Target, 5-carboxymethyl-2-hydroxymuconate isomerase from Pseudomonadaceae: MPHIAIDYTANLAGDLQPLGLPRKLHEAALALGVFPLNGLRTFARAIDHYHVGADTCDEAFIQIQVRIAPGRPEELRQRIVDTLFATAEQALATLIDKRPVGLQLEITEFDRRLTRMAGSLPTA

Starting binder, a nanobody (VHH): QVQLVESGGGLVQAGGSLRLSCAASGSISKFDVVGWYRQAPGKQRELVAAIYVGGALYYADSVKGRFTLSRDNAKNTVYLQMNSLKPEDTAVYYCNVESWLEYWGQGTQVTVSS

Here is the predicted structure of the unmutated complex.
């Protein structure tokens, strides 16, 4: 059930695409072994209207939101956030060295009472 | 669609044992996450034990060493062996399968008396 959503300022689009961040995060989440294979989805989108900081030197930002099912214990949630953040940092290292870019990753739990799902994705 | 039916709950004295079963009406994939949650009155549902992708086992700290999760693929059934039960283990226990959809059983009551 995890959703990995990557929002990035559009001034990064050319630099970010060759780094393969969505695939790298998707693969790292699968490698943790704690998520169902068919329930993982990873999205990335460029944000066209943005302001970052003082807005004086083409500042950019990458915000990663990971939404997971509730109930996993704190130690497991910490392992998930640490692994995915380290993966993002490693994938973005050259970009962060090259230009003014912020990176933030957070985990939240969705509310099962207020979530509905339907469709035809594979189950096996 | 997968339908899940729990059984094996009941009343037991502290220190006793129970074995919960979860029978699935459809196949459970090796790529699914399977587990048991519990919910005590007035509390949120919490994860007790899970079989993760690749067969890795997880147990909540409160049940480690006392509970054992297993599965019988031939019977399409998941088991939770609960030993050394404590009054704090009193809850409704729910079987859960996470694929791209999430499936729940109806719950089975476990009551541990002192």

The site centered on the target's G33–G39 loop. Around it lay a loop carrying G71, R72 and P73, a helix bearing E75 and L76, and a C-terminal stretch from R112 to A124. It offered nonpolar side chains for packing, backbone groups for hydrogen bonds and arginines for salt bridges. Residues are numbered sequentially along each chain, not by an antibody scheme. All structures and binding outcomes below were computed rather than measured.

## Design 1: F31L + D32M

In the binder's CDR1, F31 packed against target L37 and shared a backbone hydrogen bond with it, while D32 only grazed target P36 and T123. The pair of mutations was predicted to be neutral and was not kept. L31 preserved the hold on L37, as expected for a bond that needs no particular side chain. M32 reached target T123 and A124 without evident benefit.

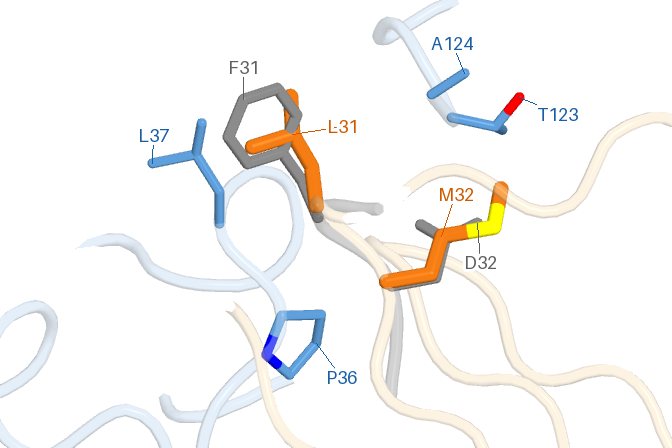
F31L + D32M near target P36, L37, T123 and A124, with old side chains gray, new ones orange and target residues blue. These views use one predicted model apiece and draw its polar contacts as dashes; the text goes by what most predictions agree on, which may be fewer bonds.

## Design 2: F31V + S99T

Binder F31 again started against target L37, and S99 in CDR3 lightly brushed target P36 and T123. Predicted affinity was essentially unchanged, so the starting design remained. V31 kept the contacts with L37, suggesting that an aromatic ring was unnecessary, and T99 packed against T123.

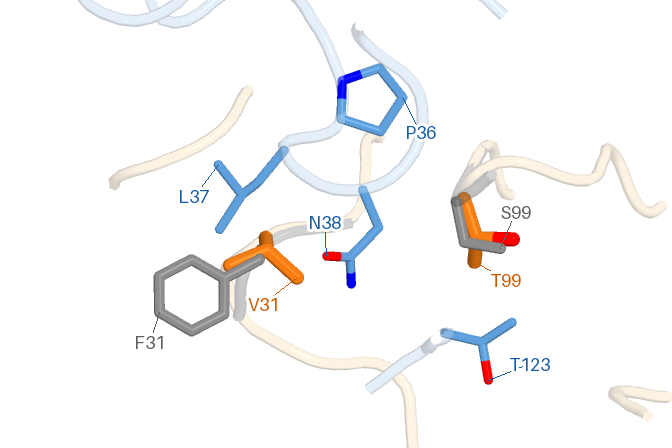
F31V + S99T near target P36, L37, N38 and T123.

## Design 3: Y58W + S99T

Y58 in the binder's CDR2 rested on target P73, and S99 hardly touched the target. Predicted affinity increased greatly, and this became the best design so far. W58 kept P73 and added a hydrogen bond to target E75, T99 packed on target T123, and binder L47 and Y52 engaged target G71. A broad indole ring suits a proline surface, and S99T had brought no gain in design 2. Tryptophan was therefore the likelier contributor, though it was not tested alone.

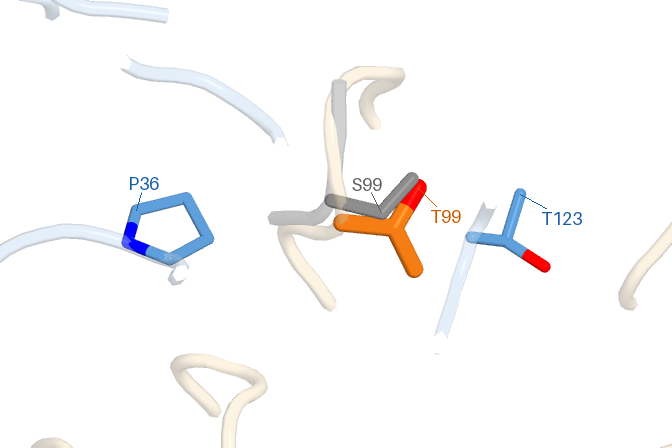
S99T near target P36 and T123.

## Design 4: V33L + Y52S + A56I

Binder V33 in CDR1 packed on target F35 and P36. In CDR2, Y52 touched target V34 and L76 and bonded to the G71 backbone, while A56 made no lasting contact. The combination was predicted to be beneficial and became the best design so far.

The pose shifted. L33 covered target V34 through P36, and S52 and I56 met target G33, whose lack of a side chain allows close approach. Binder F31 let go of target L37, while D32 settled against the loop and bonded to the N38 backbone. The gain probably came from this collective refitting.

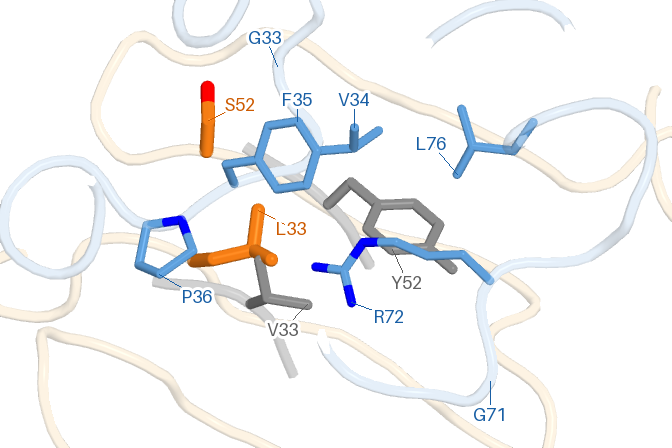
V33L + Y52S near target G33–P36, G71, R72 and L76.

## Design 5: W58Q + T99I

Binder W58 now lay across target V34, P73 and L76, and T99 against target T123. These mutations were predicted to be severely damaging and were discarded. No reliable pose emerged. Glutamine may have covered the nonpolar patch poorly, or isoleucine may have crowded T123.

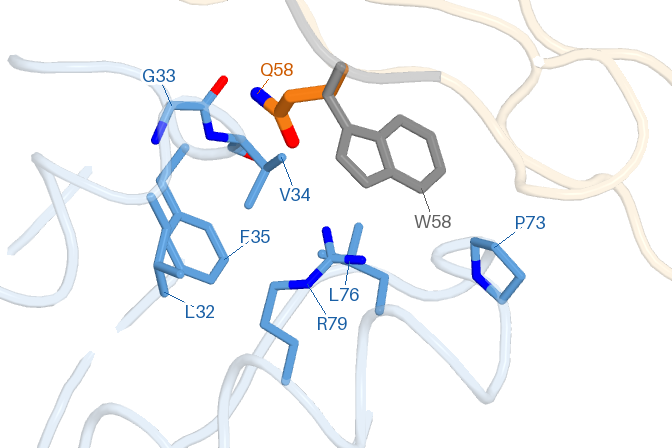
W58Q, with the variant laid onto the earlier pose, near target V34, P73, L76 and R79.

## Design 6: D32Y + I56R + T99F

Binder D32 hydrogen-bonded to the backbone of target L37 and N38 and to the N38 side chain. I56 touched target G33, and T99 touched target T123. Predicted affinity decreased sharply, and the design was dropped. The complex could not be modelled with confidence. All three replacements were bulkier, making crowding plausible, and tyrosine could hardly have copied aspartate's bonds.

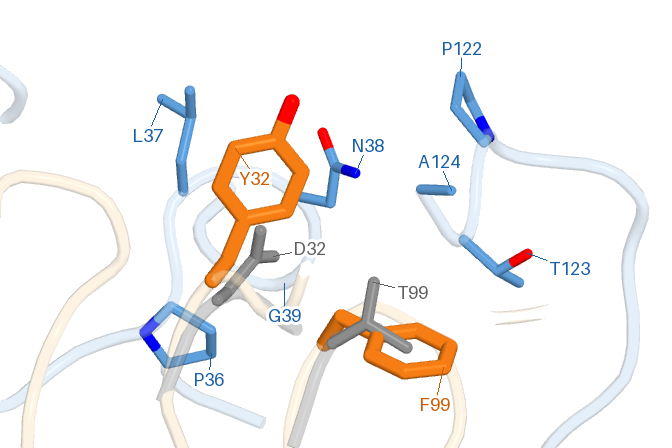
D32Y + T99F near target P36–G39 and P122–A124.

## Design 7: L33T + I56P + E102K

Binder L33 and I56 packed along target G33–P36, while E102 in CDR3 formed a salt bridge with target R112. The variant was predicted to bind far more weakly and was set aside. It had no dependable pose. Lysine facing arginine, reduced nonpolar packing and a proline-constrained CDR2 were all possible causes.

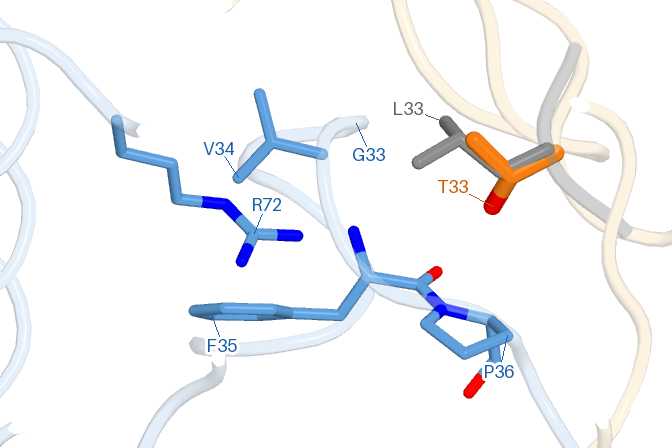
L33T near target G33–P36 and R72.

## Design 8: D32E + E102M

Binder D32 gripped target L37 and N38, and E102 paired with target R112. The mutations were predicted to be strongly deleterious and were not retained. E32 kept the hydrogen bonds, but uncharged M102 touched only target M1. Binder L33 lost target F35 and P36, and Y37 lost its bond to R112. Either the missing salt bridge or the longer side chain at 32 could have loosened the fit.

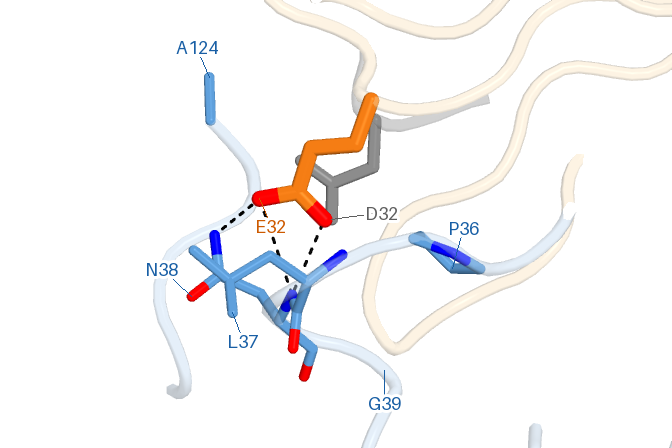
D32E near target P36–G39 and A124.

## Design 9: F31D + S52F + W58Y

Binder F31 by now only skimmed target A124, S52 touched target G33, and W58 covered target V34, P73 and L76. The set was predicted to be tolerated, with no clear gain, and was not adopted. D31 regained the backbone bond to target L37, F52 took over V34 and shared L76, and Y58 bonded to target E75. Binder D32 lost contacts with the loop. The interface resembled the starting arrangement, with gains apparently offsetting losses.

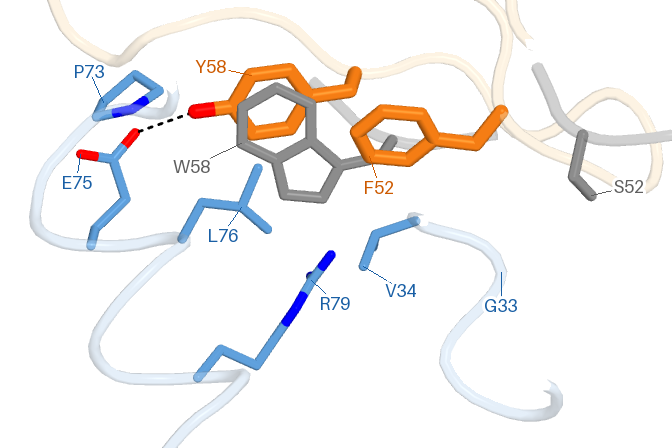
W58Y + S52F near target G33, V34, P73, E75 and L76.

## Design 10: F31I + S52K

Binder F31 lay at the margin by target A124, and S52 sat against target G33. Predicted affinity decreased, so neither mutation was kept. I31 made no persistent contact. K52 added a bond to the target F35 backbone, but binder D32 lost contacts with target N38, and V53 left target L37. The new bond seemingly did not repay the disturbance nearby.

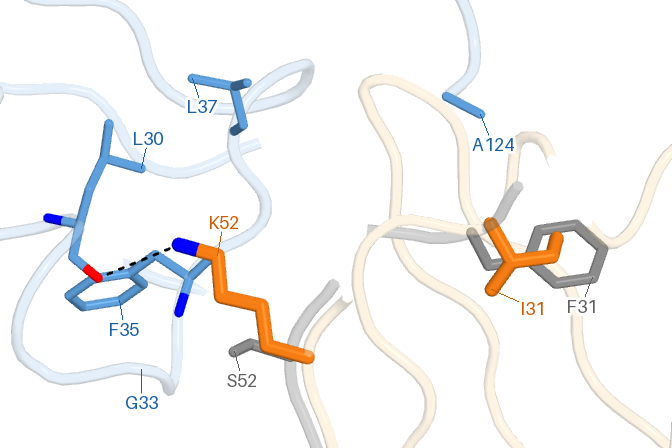
S52K + F31I near target L30, G33, F35, L37 and A124.

## Design 11: D32E

Binder D32 packed along target P36–N38 and hydrogen-bonded to L37 and N38. This single mutation was predicted to be highly damaging and was rejected. E32 still bonded to N38, but both it and binder V53 lost L37. With charge unchanged, the extra methylene probably spoiled the spacing against the loop. D32E could thus have accounted for design 8 as well. Position 32 had accepted methionine in design 1, but that was before it engaged this loop.

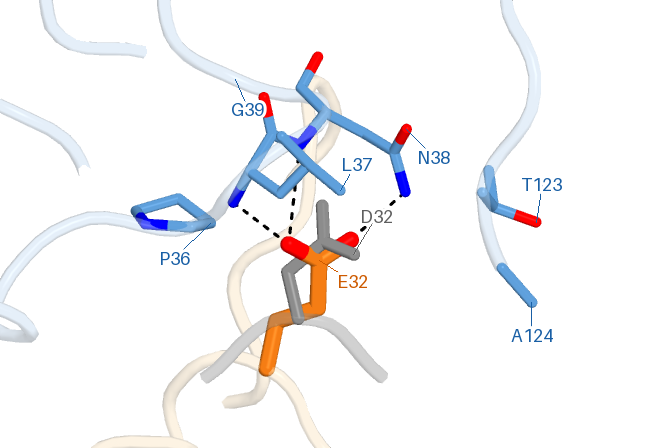
D32E near target P36–G39, T123 and A124.

## Design 12: F31M + D32Y + E102D

Binder F31 made a glancing contact with target A124, D32 held target L37 and N38, and E102 paired with target R112. Much weaker binding was predicted, and the design was abandoned. In a shifted pose, M31 had no steady partner, and Y32 lay on target G33–P36 without hydrogen bonds, where binder L33 had lost its packing. D102 touched target M117 and formed no salt bridge. Keeping the charge was apparently insufficient without the reach.

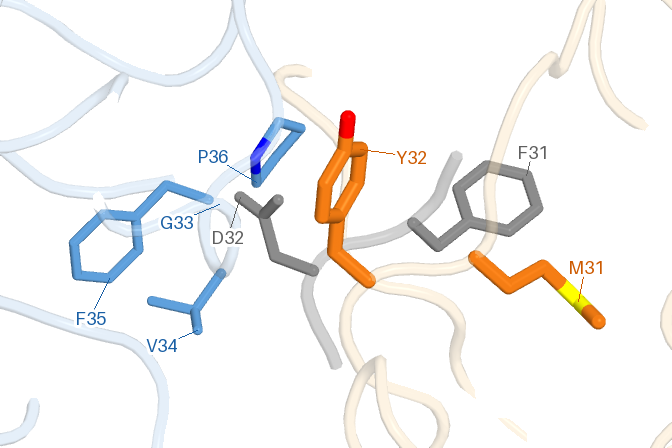
D32Y + F31M, with the old binder laid onto the new pose, near target G33–P36.

## Design 13: F31S + E98D + E102W

Binder F31 remained peripheral, while E98 and E102 in CDR3 formed salt bridges with target R72 and R112, respectively. Predicted affinity decreased steeply, and the mutations were not kept. The pose moved, S31 bonded to the target L37 backbone, and binder D32 lost loop contacts. D98 no longer paired with R72, and W102 spread over target M1, R112, T115 and M117. Broader packing seemed a poor substitute for the charge pairs.

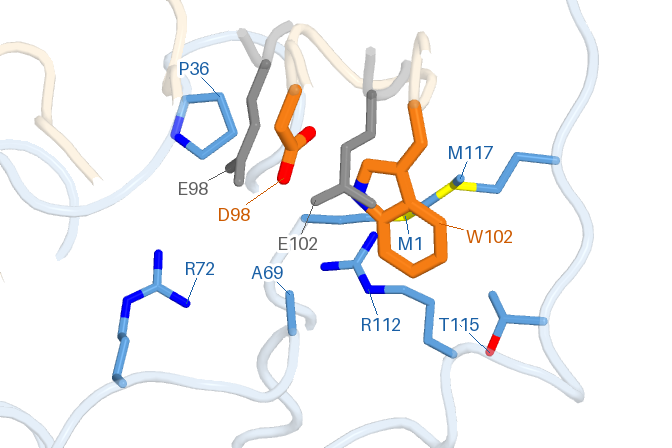
E102W + E98D near target M1, P36, R72, R112, T115 and M117.

## Design 14: L33I + W58Y

Binder L33 packed on target V34–P36, and W58 on target V34, P73 and L76. Together the mutations were predicted to be markedly deleterious and were discarded. I33 kept the same partners, but Y58 lost P73, binder Y37 lost its bond to target R112, and V53 left target L37. Tyrosine at 58 had been tolerated beside F52 in design 9, so it may have needed that neighbor, or isoleucine's branching may have fitted poorly.

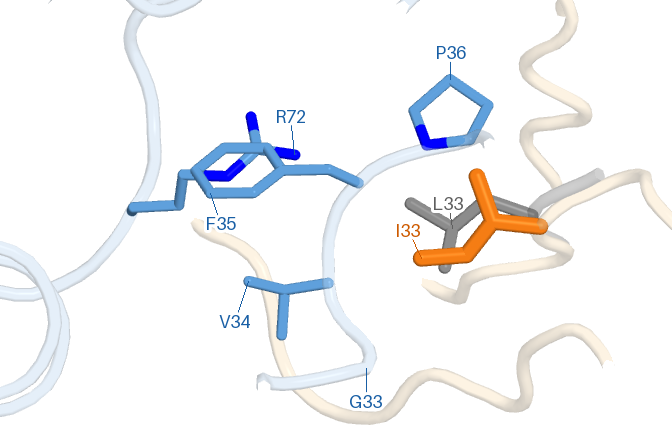
L33I near target G33–P36 and R72.

## Design 15: K30G

K30 in the binder's CDR1 packed against target A124, the last residue of the chain. The mutation was predicted to be advantageous, giving a new best design so far. G30 scarcely touched A124, while binder E98 gained a salt bridge with target R112. Glycine may have let CDR1 relax, but the local contacts did not explain the gain.

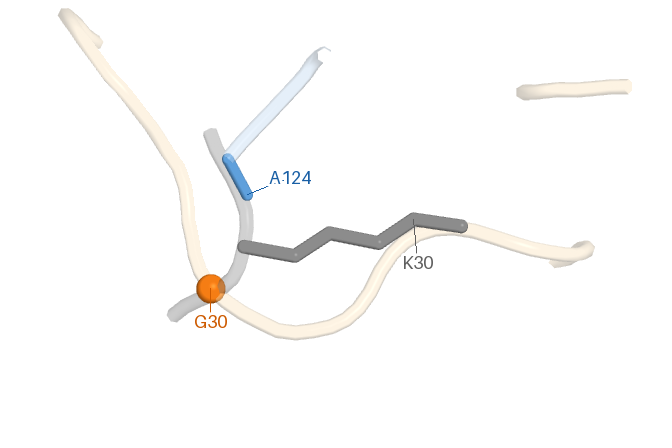
K30G near target A124.

## Design 16: W100T + L101D

In the binder's CDR3, W100 packed on target L121 and L101 on target M117. The variant was predicted to bind much more weakly and was dropped. No trustworthy pose was found. Both mutations removed nonpolar surface, and aspartate would have placed a charge against methionine.

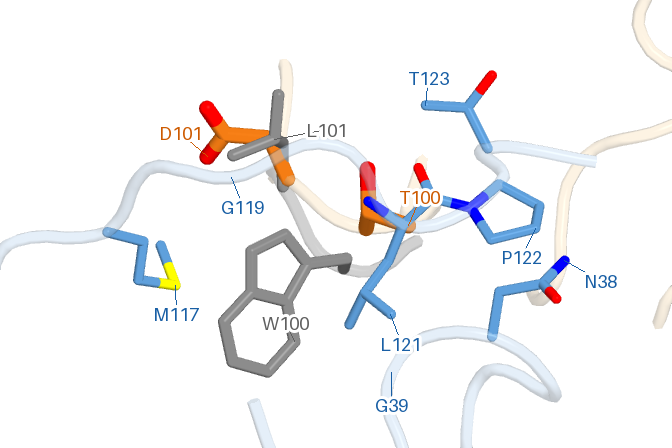
W100T + L101D, with the variant laid onto the earlier pose, near target N38, M117, L121 and T123.

## Design 17: E98Q + T99N

Binder E98 bridged target R72 and R112, and T99 packed on target T123. A large decrease in affinity was predicted, so the design was rejected. The binder adopted a different pose, with Q98 and N99 both hydrogen-bonded to R112. Glutamine keeps glutamate's size but not its charge, suggesting that the salt bridges had helped orient the binder, although T99N may also have contributed.

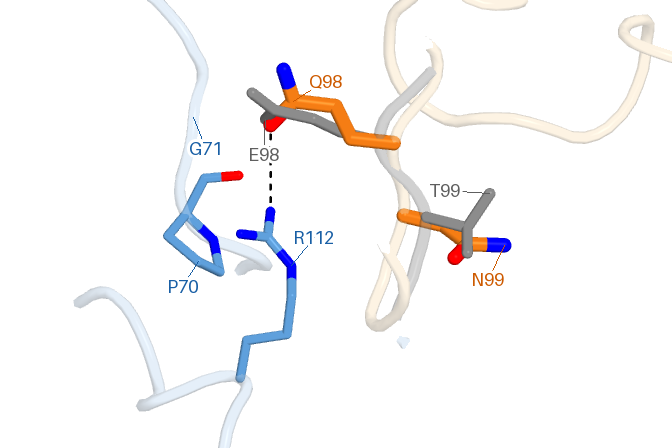
E98Q + T99N, with the old binder laid onto the new pose, near target P70, G71 and R112.

## Design 18: G54L + W100T

G54 in the binder's CDR2 had no stable target contact, and W100 packed on target L121. The design was predicted to bind more tightly, and both mutations were kept. L54 just brushed target L30. T100 retained L121 and added target N38, while binder T99 gained a bond to the target T123 backbone. The smaller residue may have let CDR3 settle closer, though the two mutations were not separated. Because W100T was compatible with a gain here, L101D became the likelier cause of the loss in design 16.

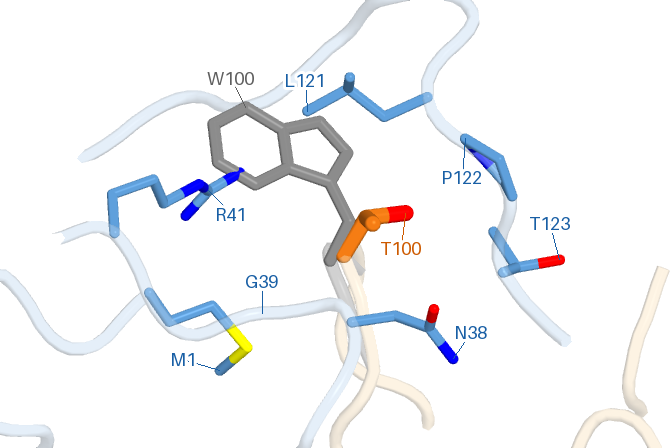
W100T near target N38, G39 and L121–T123.

## What the predictions favor

The best design overall was design 18, carrying K30G + V33L + Y52S + G54L + A56I + Y58W + S99T + W100T. It had a confidently modelled interface and was predicted to bind far more tightly than the starting nanobody.

Final sequence: QVQLVESGGGLVQAGGSLRLSCAASGSISGFDLVGWYRQAPGKQRELVAAISVLGILWYADSVKGRFTLSRDNAKNTVYLQMNSLKPEDTAVYYCNVETTLEYWGQGTQVTVSS

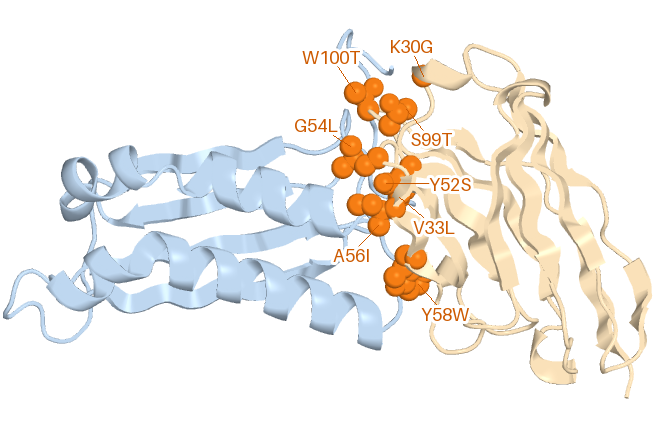
The final complex, with the target pale blue, the binder pale orange and side chains that differ from the start as orange spheres.

The predictions favored a close fit along the target's G33–N38 loop: a short aspartate at binder position 32 for the hydrogen bonds to L37 and N38, leucine at 33 over V34–P36, and serine at 52 with isoleucine at 56 against G33. They favored tryptophan at binder 58 over the nonpolar target V34, P73 and L76, and glutamates at 98 and 102 to reach target R72 and R112. Along the target's tail, the preferred binder residues were threonines at 99 and 100 and leucine at 101 against M117. Glycine was preferred to lysine at binder 30, while position 31 accepted varied side chains.

In this pose, the predictions argued against lengthening binder D32, shortening or removing the acidic side chains at 98 and 102, and putting polar or charged residues on the nonpolar patches. Only the first of these was tested in isolation. Throughout, added contacts were no guarantee of tighter predicted binding when existing ones were displaced.